# Reading a nanobody interface on a DUF968 protein, swap by swap

The target was a DUF968 domain-containing protein from Enterobacteriaceae, possibly a single domain of it: KTVVSIAVDPESPESFMRRPKRCRWVNEKYTRWVKTQPCACCGKPADDPHHLIGHGQGGMGTKSHDIFTLPLCREHHNELHADPLAFEKKYGSQIELIFRFLDHAFATGVLG

The binder was a nanobody (VHH), which began as: EVQLVESGGGLVQAGGSLRLSCVASGITIKNVPMAWYRQPPGNERDWVATIGIGTTDYADSVKGRFTVSRDNAKNTLYLQMNSLEPEDTATYYCWDTGYLIWGQGTLVTVSS

This is the structural model for those sequences.
Amino acid sequence: KTVVSIAVDPESPESFMRRPKRCRWVNEKYTRWVKTQPCACCGKPADDPHHLIGHGQGGMGTKSHDIFTLPLCREHHNELHADPLAFEKKYGSQIELIFRFLDHAFATGVLG
Amino acid sequence: EVQLVESGGGLVQAGGSLRLSCVASGITIKNVPMAWYRQPPGNERDWVATIGIGTTDYADSVKGRFTVSRDNAKNTLYLQMNSLEPEDTATYYCWDTGYLIWGQGTLVTVSS
Repeated sequence: KTVVSIAVDPESPESFMRRPKRCRWVNEKYTRWVKTQPCACCGKPADDPHHLIGHGQGGMGTKSHDIFTLPLCREHHNELHADPLAFEKKYGSQIELIFRFLDHAFATGVLG
Repeated sequence: EVQLVESGGGLVQAGGSLRLSCVASGITIKNVPMAWYRQPPGNERDWVATIGIGTTDYADSVKGRFTVSRDNAKNTLYLQMNSLEPEDTATYYCWDTGYLIWGQGTLVTVSS
């Protein structure tokens, strides 16, 4: 059974900086587990985990945090990247989908 | 309360047939993508079949032998399994894409 803990460090060195650098949370154990889950749109096997795009996340060659990922099959993954606005009108926002998926991850004990 | 309950598993001889049921309560499955997965003993959970809106799809290993269907009036998903082989031995789970939940599973054992 996969279990992923979230680290808490209130004494991080960046906590006192005037303009702290944005640190991406990376957890390969979590994203490997995400890849094993059914596509959030159709229930077929997922492809590589989809990282949240837009909504103030990503850009300039960066990915969002690994906690903000969804299992999507190749077809729905491609559909999302081709037209994020159309995708979100059809299936719901990426934020809503990720919230539901995180709830699933906590409910099954993967996150804790 | 949202629940998926599988039934219909059991011991069957190779070449035989079984029909699995997945009864949903607390949600409607009409127009919701649903899937069957299976977990062979000691192995990972593998995709078997998906039913969408007017579409079905199957893993290569079961295509032509298994049929997924649903009865909206009974709020029930089915998996008809024909020409069963010992490698079909597994616990079978249904998956609901709307609520991102698994059922409890039903064991199918195929003897030679």

Residues are numbered sequentially along each chain, without an antibody scheme. Nobody measured binding here: every structure and outcome came from computational prediction.

The site had two parts: a target loop running from Q37 to P45, and a helical patch of L97, R100, F101 and H104. The binder's CDR1, CDR2 and framework met the loop, with D57 forming a salt bridge to target K44, while CDR3 reached both loop and helix. Each mutant was built on the best design so far, which we will call the reference, and compared with it.

## 1. I53V and G98N

With I53V in CDR2 and G98N in CDR3, the modelled interaction got stronger, and this mutant became the reference. Binder position 53 had no lasting contact with the target before or after. At 98, asparagine kept glycine's backbone hydrogen bond to target R100 and added one from its side chain. That bond may have helped, but the swaps came together, so neither can take the credit.

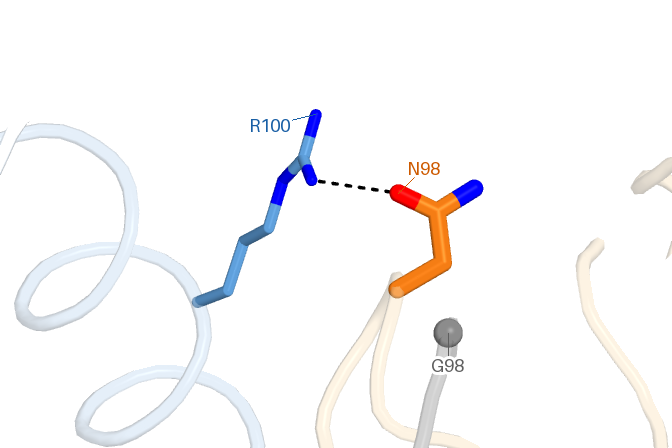
G98N beside target R100, with the old side chain in gray, the new one in orange and target residues in blue. Here and below, any dashes link polar atoms that lie close in one sampled model; the text goes by what most predictions agree on, which may be fewer bonds.

## 2. W95H

W95H, in CDR3, brought a large predicted loss and was dropped. Histidine still touched target P38, as tryptophan had, but binder T97 lost target C41 and binder L100 lost target A40. The smaller, more polar ring may have supported the surrounding packing less well.

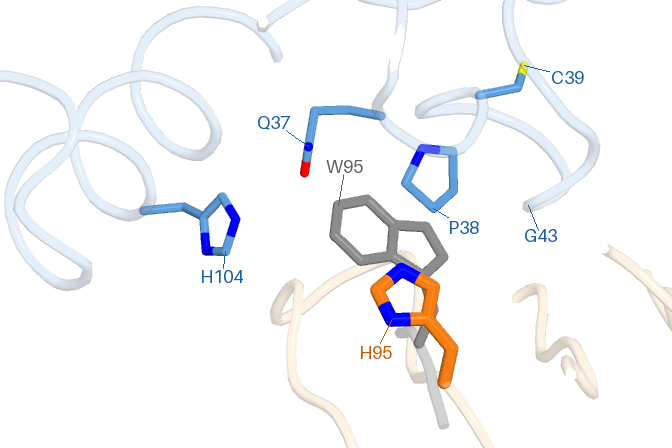
W95H with target Q37, P38, C39, G43 and H104.

## 3. T50W

Under T50W, in CDR2, the modelled interface deteriorated, so threonine stayed. It had rested against target G43 and K44; tryptophan kept K44 and hydrogen-bonded to the C42 backbone. But binder A35 lost target G43, and binder W47 lost K44. The bulky ring probably displaced its neighbours from the loop.

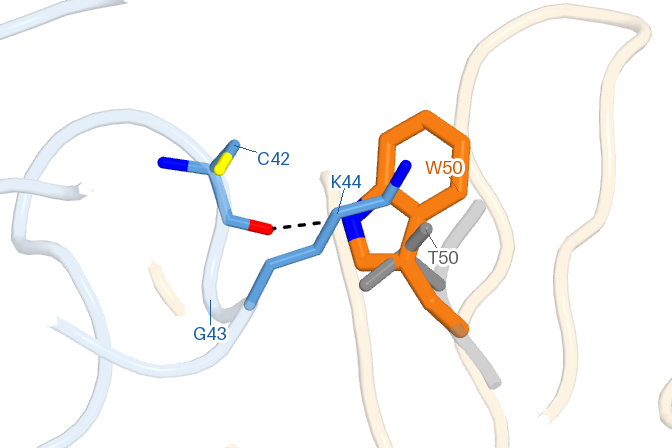
T50W with target C42, G43 and K44.

## 4. T97E

T97E, in CDR3, was expected to reduce affinity and was set aside. Threonine had nestled against target A40, C41 and C42. Glutamate abandoned them for a salt bridge with target R100, which apparently could not repay the lost fit against the loop.

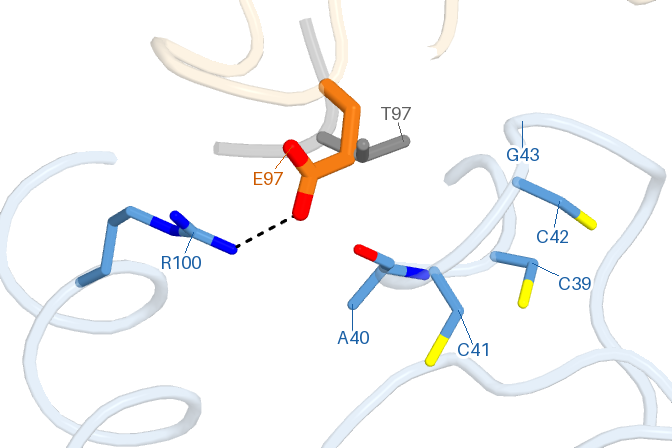
T97E with target A40, C41, C42 and R100.

## 5. V53E

The swap V53E left predicted affinity about where it was, and the reference stood. Neither side chain at this CDR2 position engaged the target, so the added charge had no evident partner.

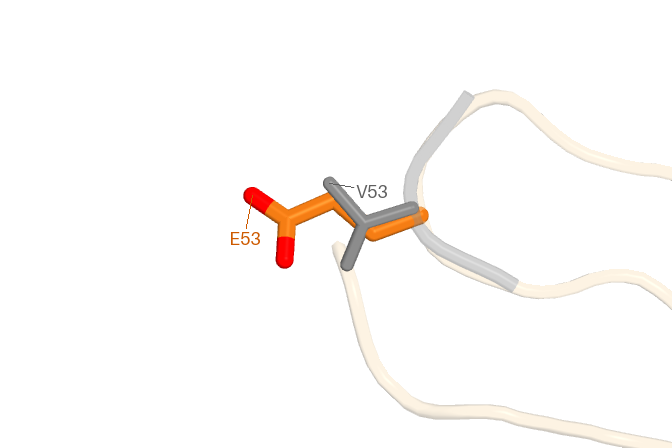
V53E, with no target residue near enough to be drawn.

## 6. T97I

The modelled interaction became much weaker with T97I, which was discarded. Isoleucine touched the same target residues, A40, C41 and C42, yet neighbouring binder N98 lost its hydrogen bonding to target R100. A larger side chain with no hydroxyl may have nudged CDR3 out of position.

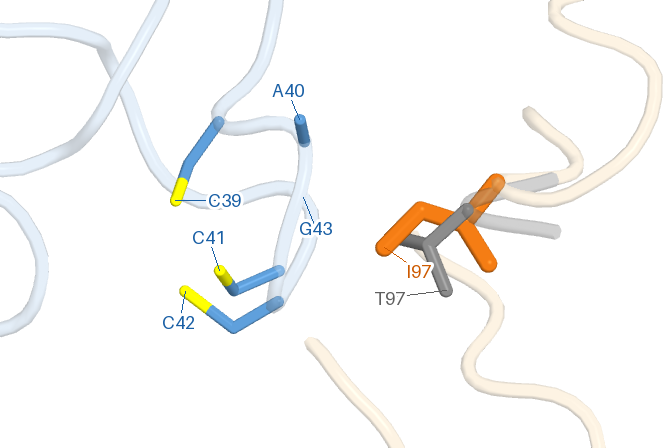
T97I with target A40, C41, C42 and G43.

## 7. D57W

For D57W, in CDR2, the predicted loss was large, and aspartate was retained. It had lain against target K44 and paired with its positive charge, something tryptophan cannot do. The mutant could not be placed reliably on the target, so blaming the missing salt bridge, or the added bulk, remains an inference.

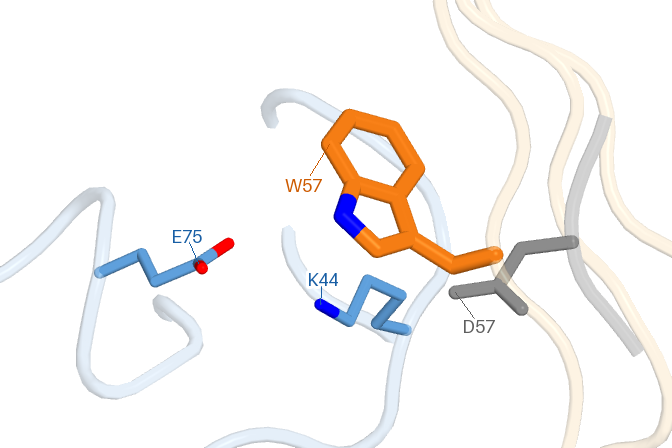
D57W with target K44 and E75.

## 8. W95T and Y99W

Together, the CDR3 swaps W95T and Y99W made little difference to the modelled interaction, and neither was kept. Threonine at 95 gave up the contact with target P38. At 99, where tyrosine had only grazed target R100, tryptophan lay against R100 and D103. A gain may have offset a loss, though neither swap was tested alone.

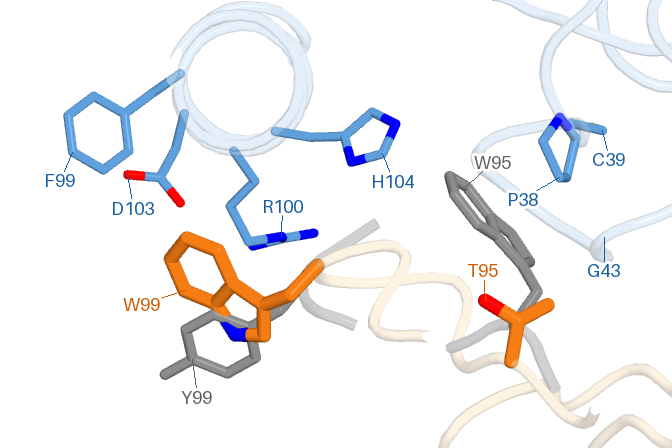
W95T and Y99W with target P38, R100, D103 and H104.

## 9. A35N

A35N, in CDR1, was predicted to be roughly neutral and was not carried forward. Asparagine kept alanine's contact with target G43 and added a hydrogen bond to the C42 backbone. Meanwhile, binder T97 lost C42 and binder N98 lost its side-chain bond to target R100, which looked like an even trade.

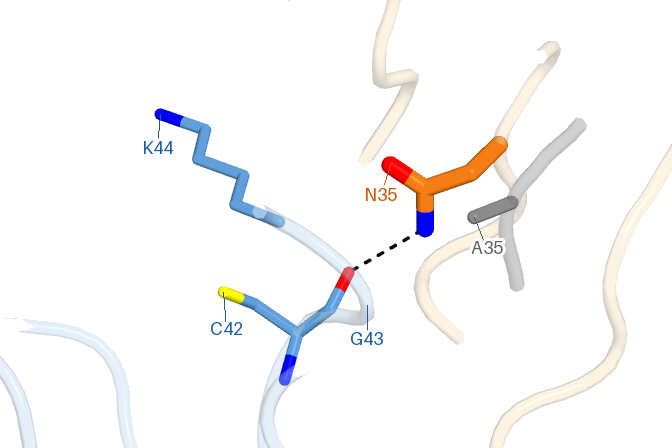
A35N with target C42, G43 and K44.

## 10. T97L and L100P

Combining T97L and L100P in CDR3 was expected to reduce affinity sharply, and the reference held. Binder T97 had covered target A40 to C42, while binder L100 had touched target A40, R100 and F101. The mutant had no trustworthy binding geometry. Leucine may have crowded the loop, and proline cannot donate a backbone hydrogen bond, but the effects could not be separated.

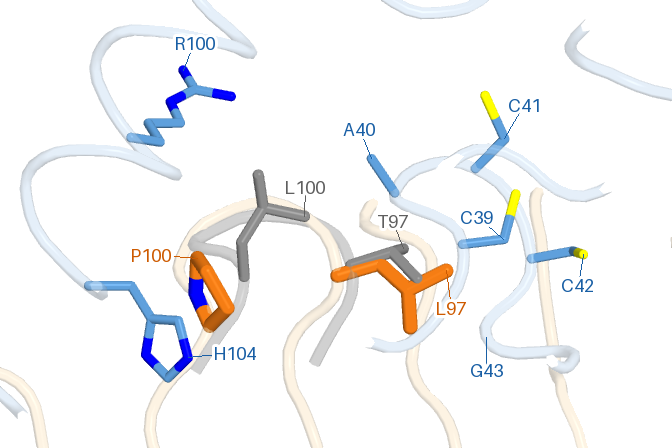
T97L and L100P with target A40, C41, C42, R100 and H104.

## 11. N98E

Predicted affinity hardly moved with N98E, so asparagine remained. Glutamate preserved the backbone hydrogen bond to target R100, lost the side-chain one and formed no salt bridge. This suggested that asparagine's side-chain bond was dispensable.

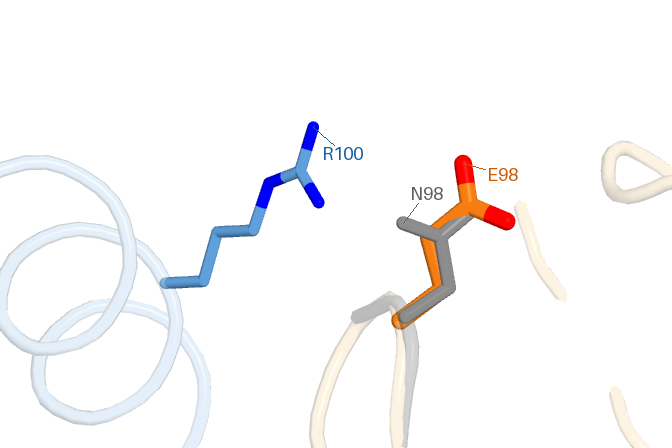
N98E beside target R100.

## 12. Y99E

With Y99E the modelled interface improved, giving us a new reference. Tyrosine had merely brushed target R100, and glutamate made no persistent contact at all. Elsewhere, binder W95 and L100 gained contact with target H104, and binder T97 hydrogen-bonded to the target G43 backbone, while some other contacts faded. CDR3 may have settled differently, but the contacts at 99 itself did not explain the result.

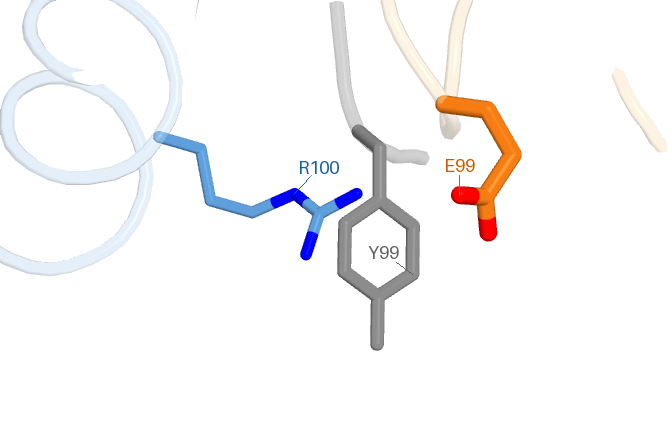
Y99E beside target R100.

## 13. L100M

L100M produced a predicted gain and joined the reference. By now, binder L100 touched target R100 and H104, with its backbone hydrogen-bonded to H104. Methionine kept all this and also reached target A40 and F101. Its longer, flexible, nonpolar side chain plausibly fitted better between loop and helix.

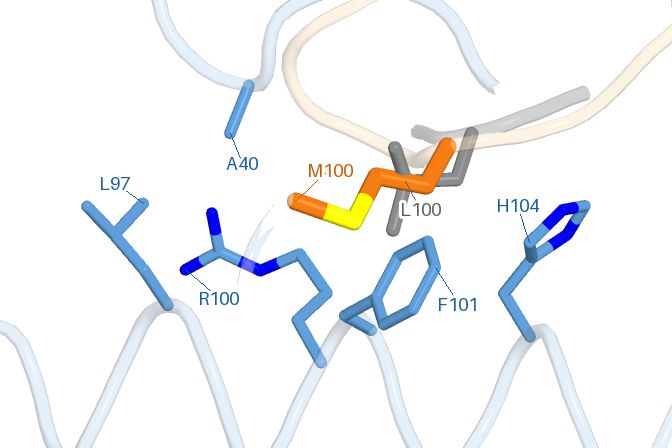
L100M with target A40, L97, R100, F101 and H104.

## 14. T50V

T50V left the modelled interaction essentially unchanged and was not adopted. Valine, similar in shape to threonine, kept the contact with target K44 and added G43. The hydroxyl at this position therefore seemed unnecessary.

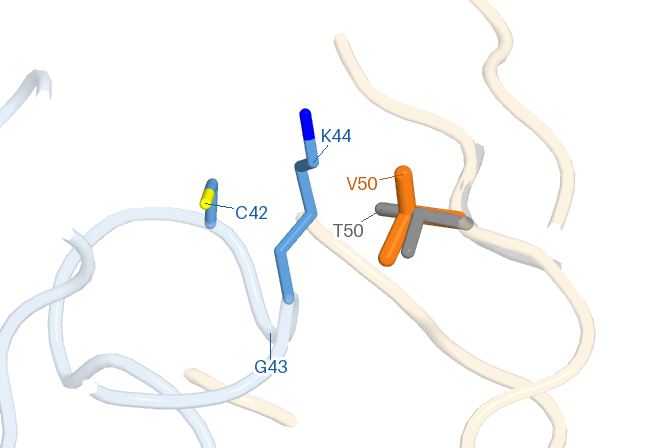
T50V with target C42, G43 and K44.

## 15. W95I and T97V

The pair W95I and T97V weakened the modelled interaction, and both were dropped. Isoleucine lost tryptophan's contacts with target P38 and H104. Valine stayed against the target loop but lost C41 and, lacking a hydroxyl, the hydrogen bond to the G43 backbone. Binder M100 also lost its bond to H104. Either swap could have been responsible.

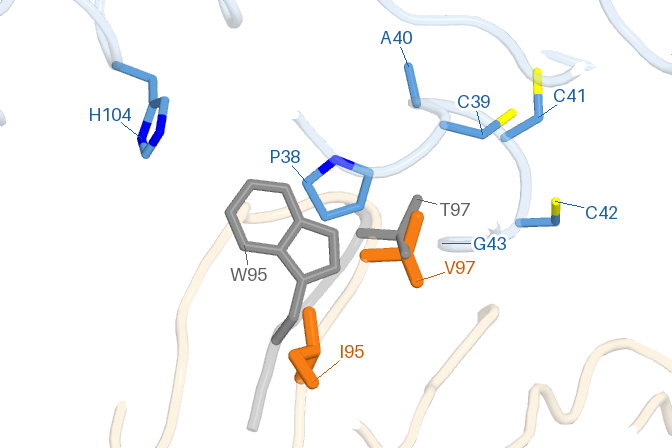
W95I and T97V with target P38, A40, C41, C42, G43 and H104.

## 16. E99P

No clear predicted change followed E99P, and glutamate stayed. Neither residue held on to the target, although nearby contacts shifted. Since proline did about as well, the earlier gain at 99 probably owed more to removing tyrosine than to adding a charge.

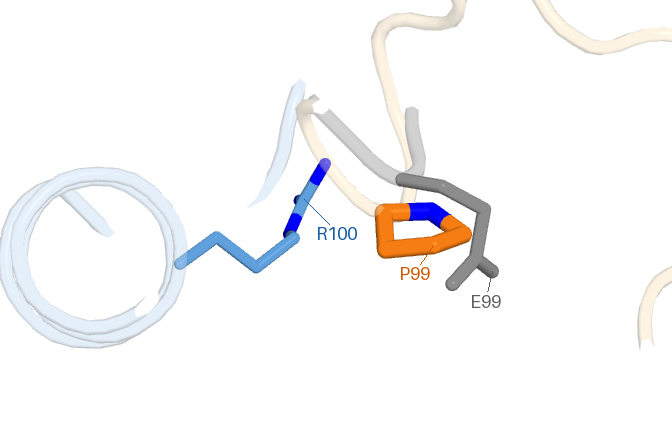
E99P beside target R100.

## 17. T50I

With T50I, expected affinity stayed about level, so the reference was kept. Isoleucine extended the contact from target K44 to C42 and G43, while binder T97 lost its hydrogen bond to the G43 backbone. Touching more of the loop brought no evident benefit.

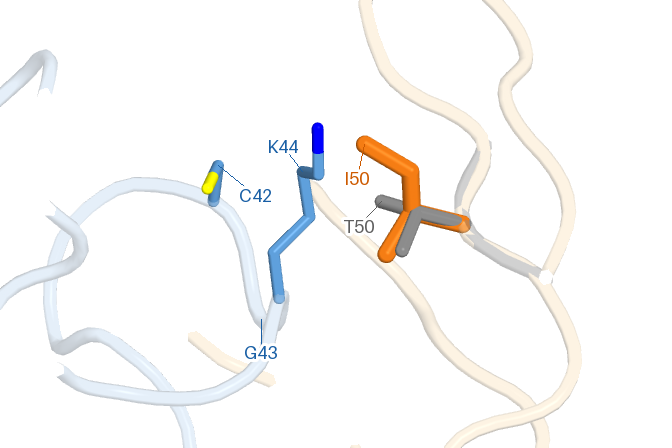
T50I with target C42, G43 and K44.

## What this target wants

The best design was mutant 13, carrying I53V, G98N, Y99E and L100M. Its interface was confidently modelled and showed a large predicted gain over the start.

Its sequence was: EVQLVESGGGLVQAGGSLRLSCVASGITIKNVPMAWYRQPPGNERDWVATIGVGTTDYADSVKGRFTVSRDNAKNTLYLQMNSLEPEDTATYYCWDTNEMIWGQGTLVTVSS

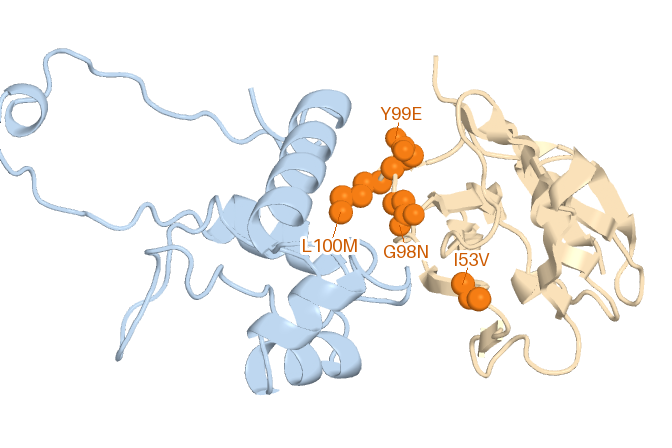
The final complex, with the target in pale blue, the binder in pale orange and side chains that differ from the start as orange spheres.

Along the target loop, the predictions favored a small, polar threonine at binder 97, fitting A40 to C42 and bonding to the G43 backbone. They favored aspartate at 57, opposite target K44, and a modest, branched side chain at 50, where threonine, valine and isoleucine were comparable. Binder P33, Y37, W47 and W102 also lined this loop but were never varied.

Toward the helix, they favored methionine at binder 100, spanning target A40, R100, F101 and H104, and tryptophan at 95, touching target P38 and H104. Losing that tryptophan was tolerated only alongside Y99W. Position 98 offered its backbone to target R100 with either asparagine or glutamate, and 99 did better with glutamate than tyrosine, with proline about level with glutamate.

The predictions argued against tryptophan at binder 50 or 57, histidine at 95, and longer or more hydrophobic side chains at 97. Above all, they disfavored buying a new hydrogen bond or salt bridge at the cost of the close fit against the target loop.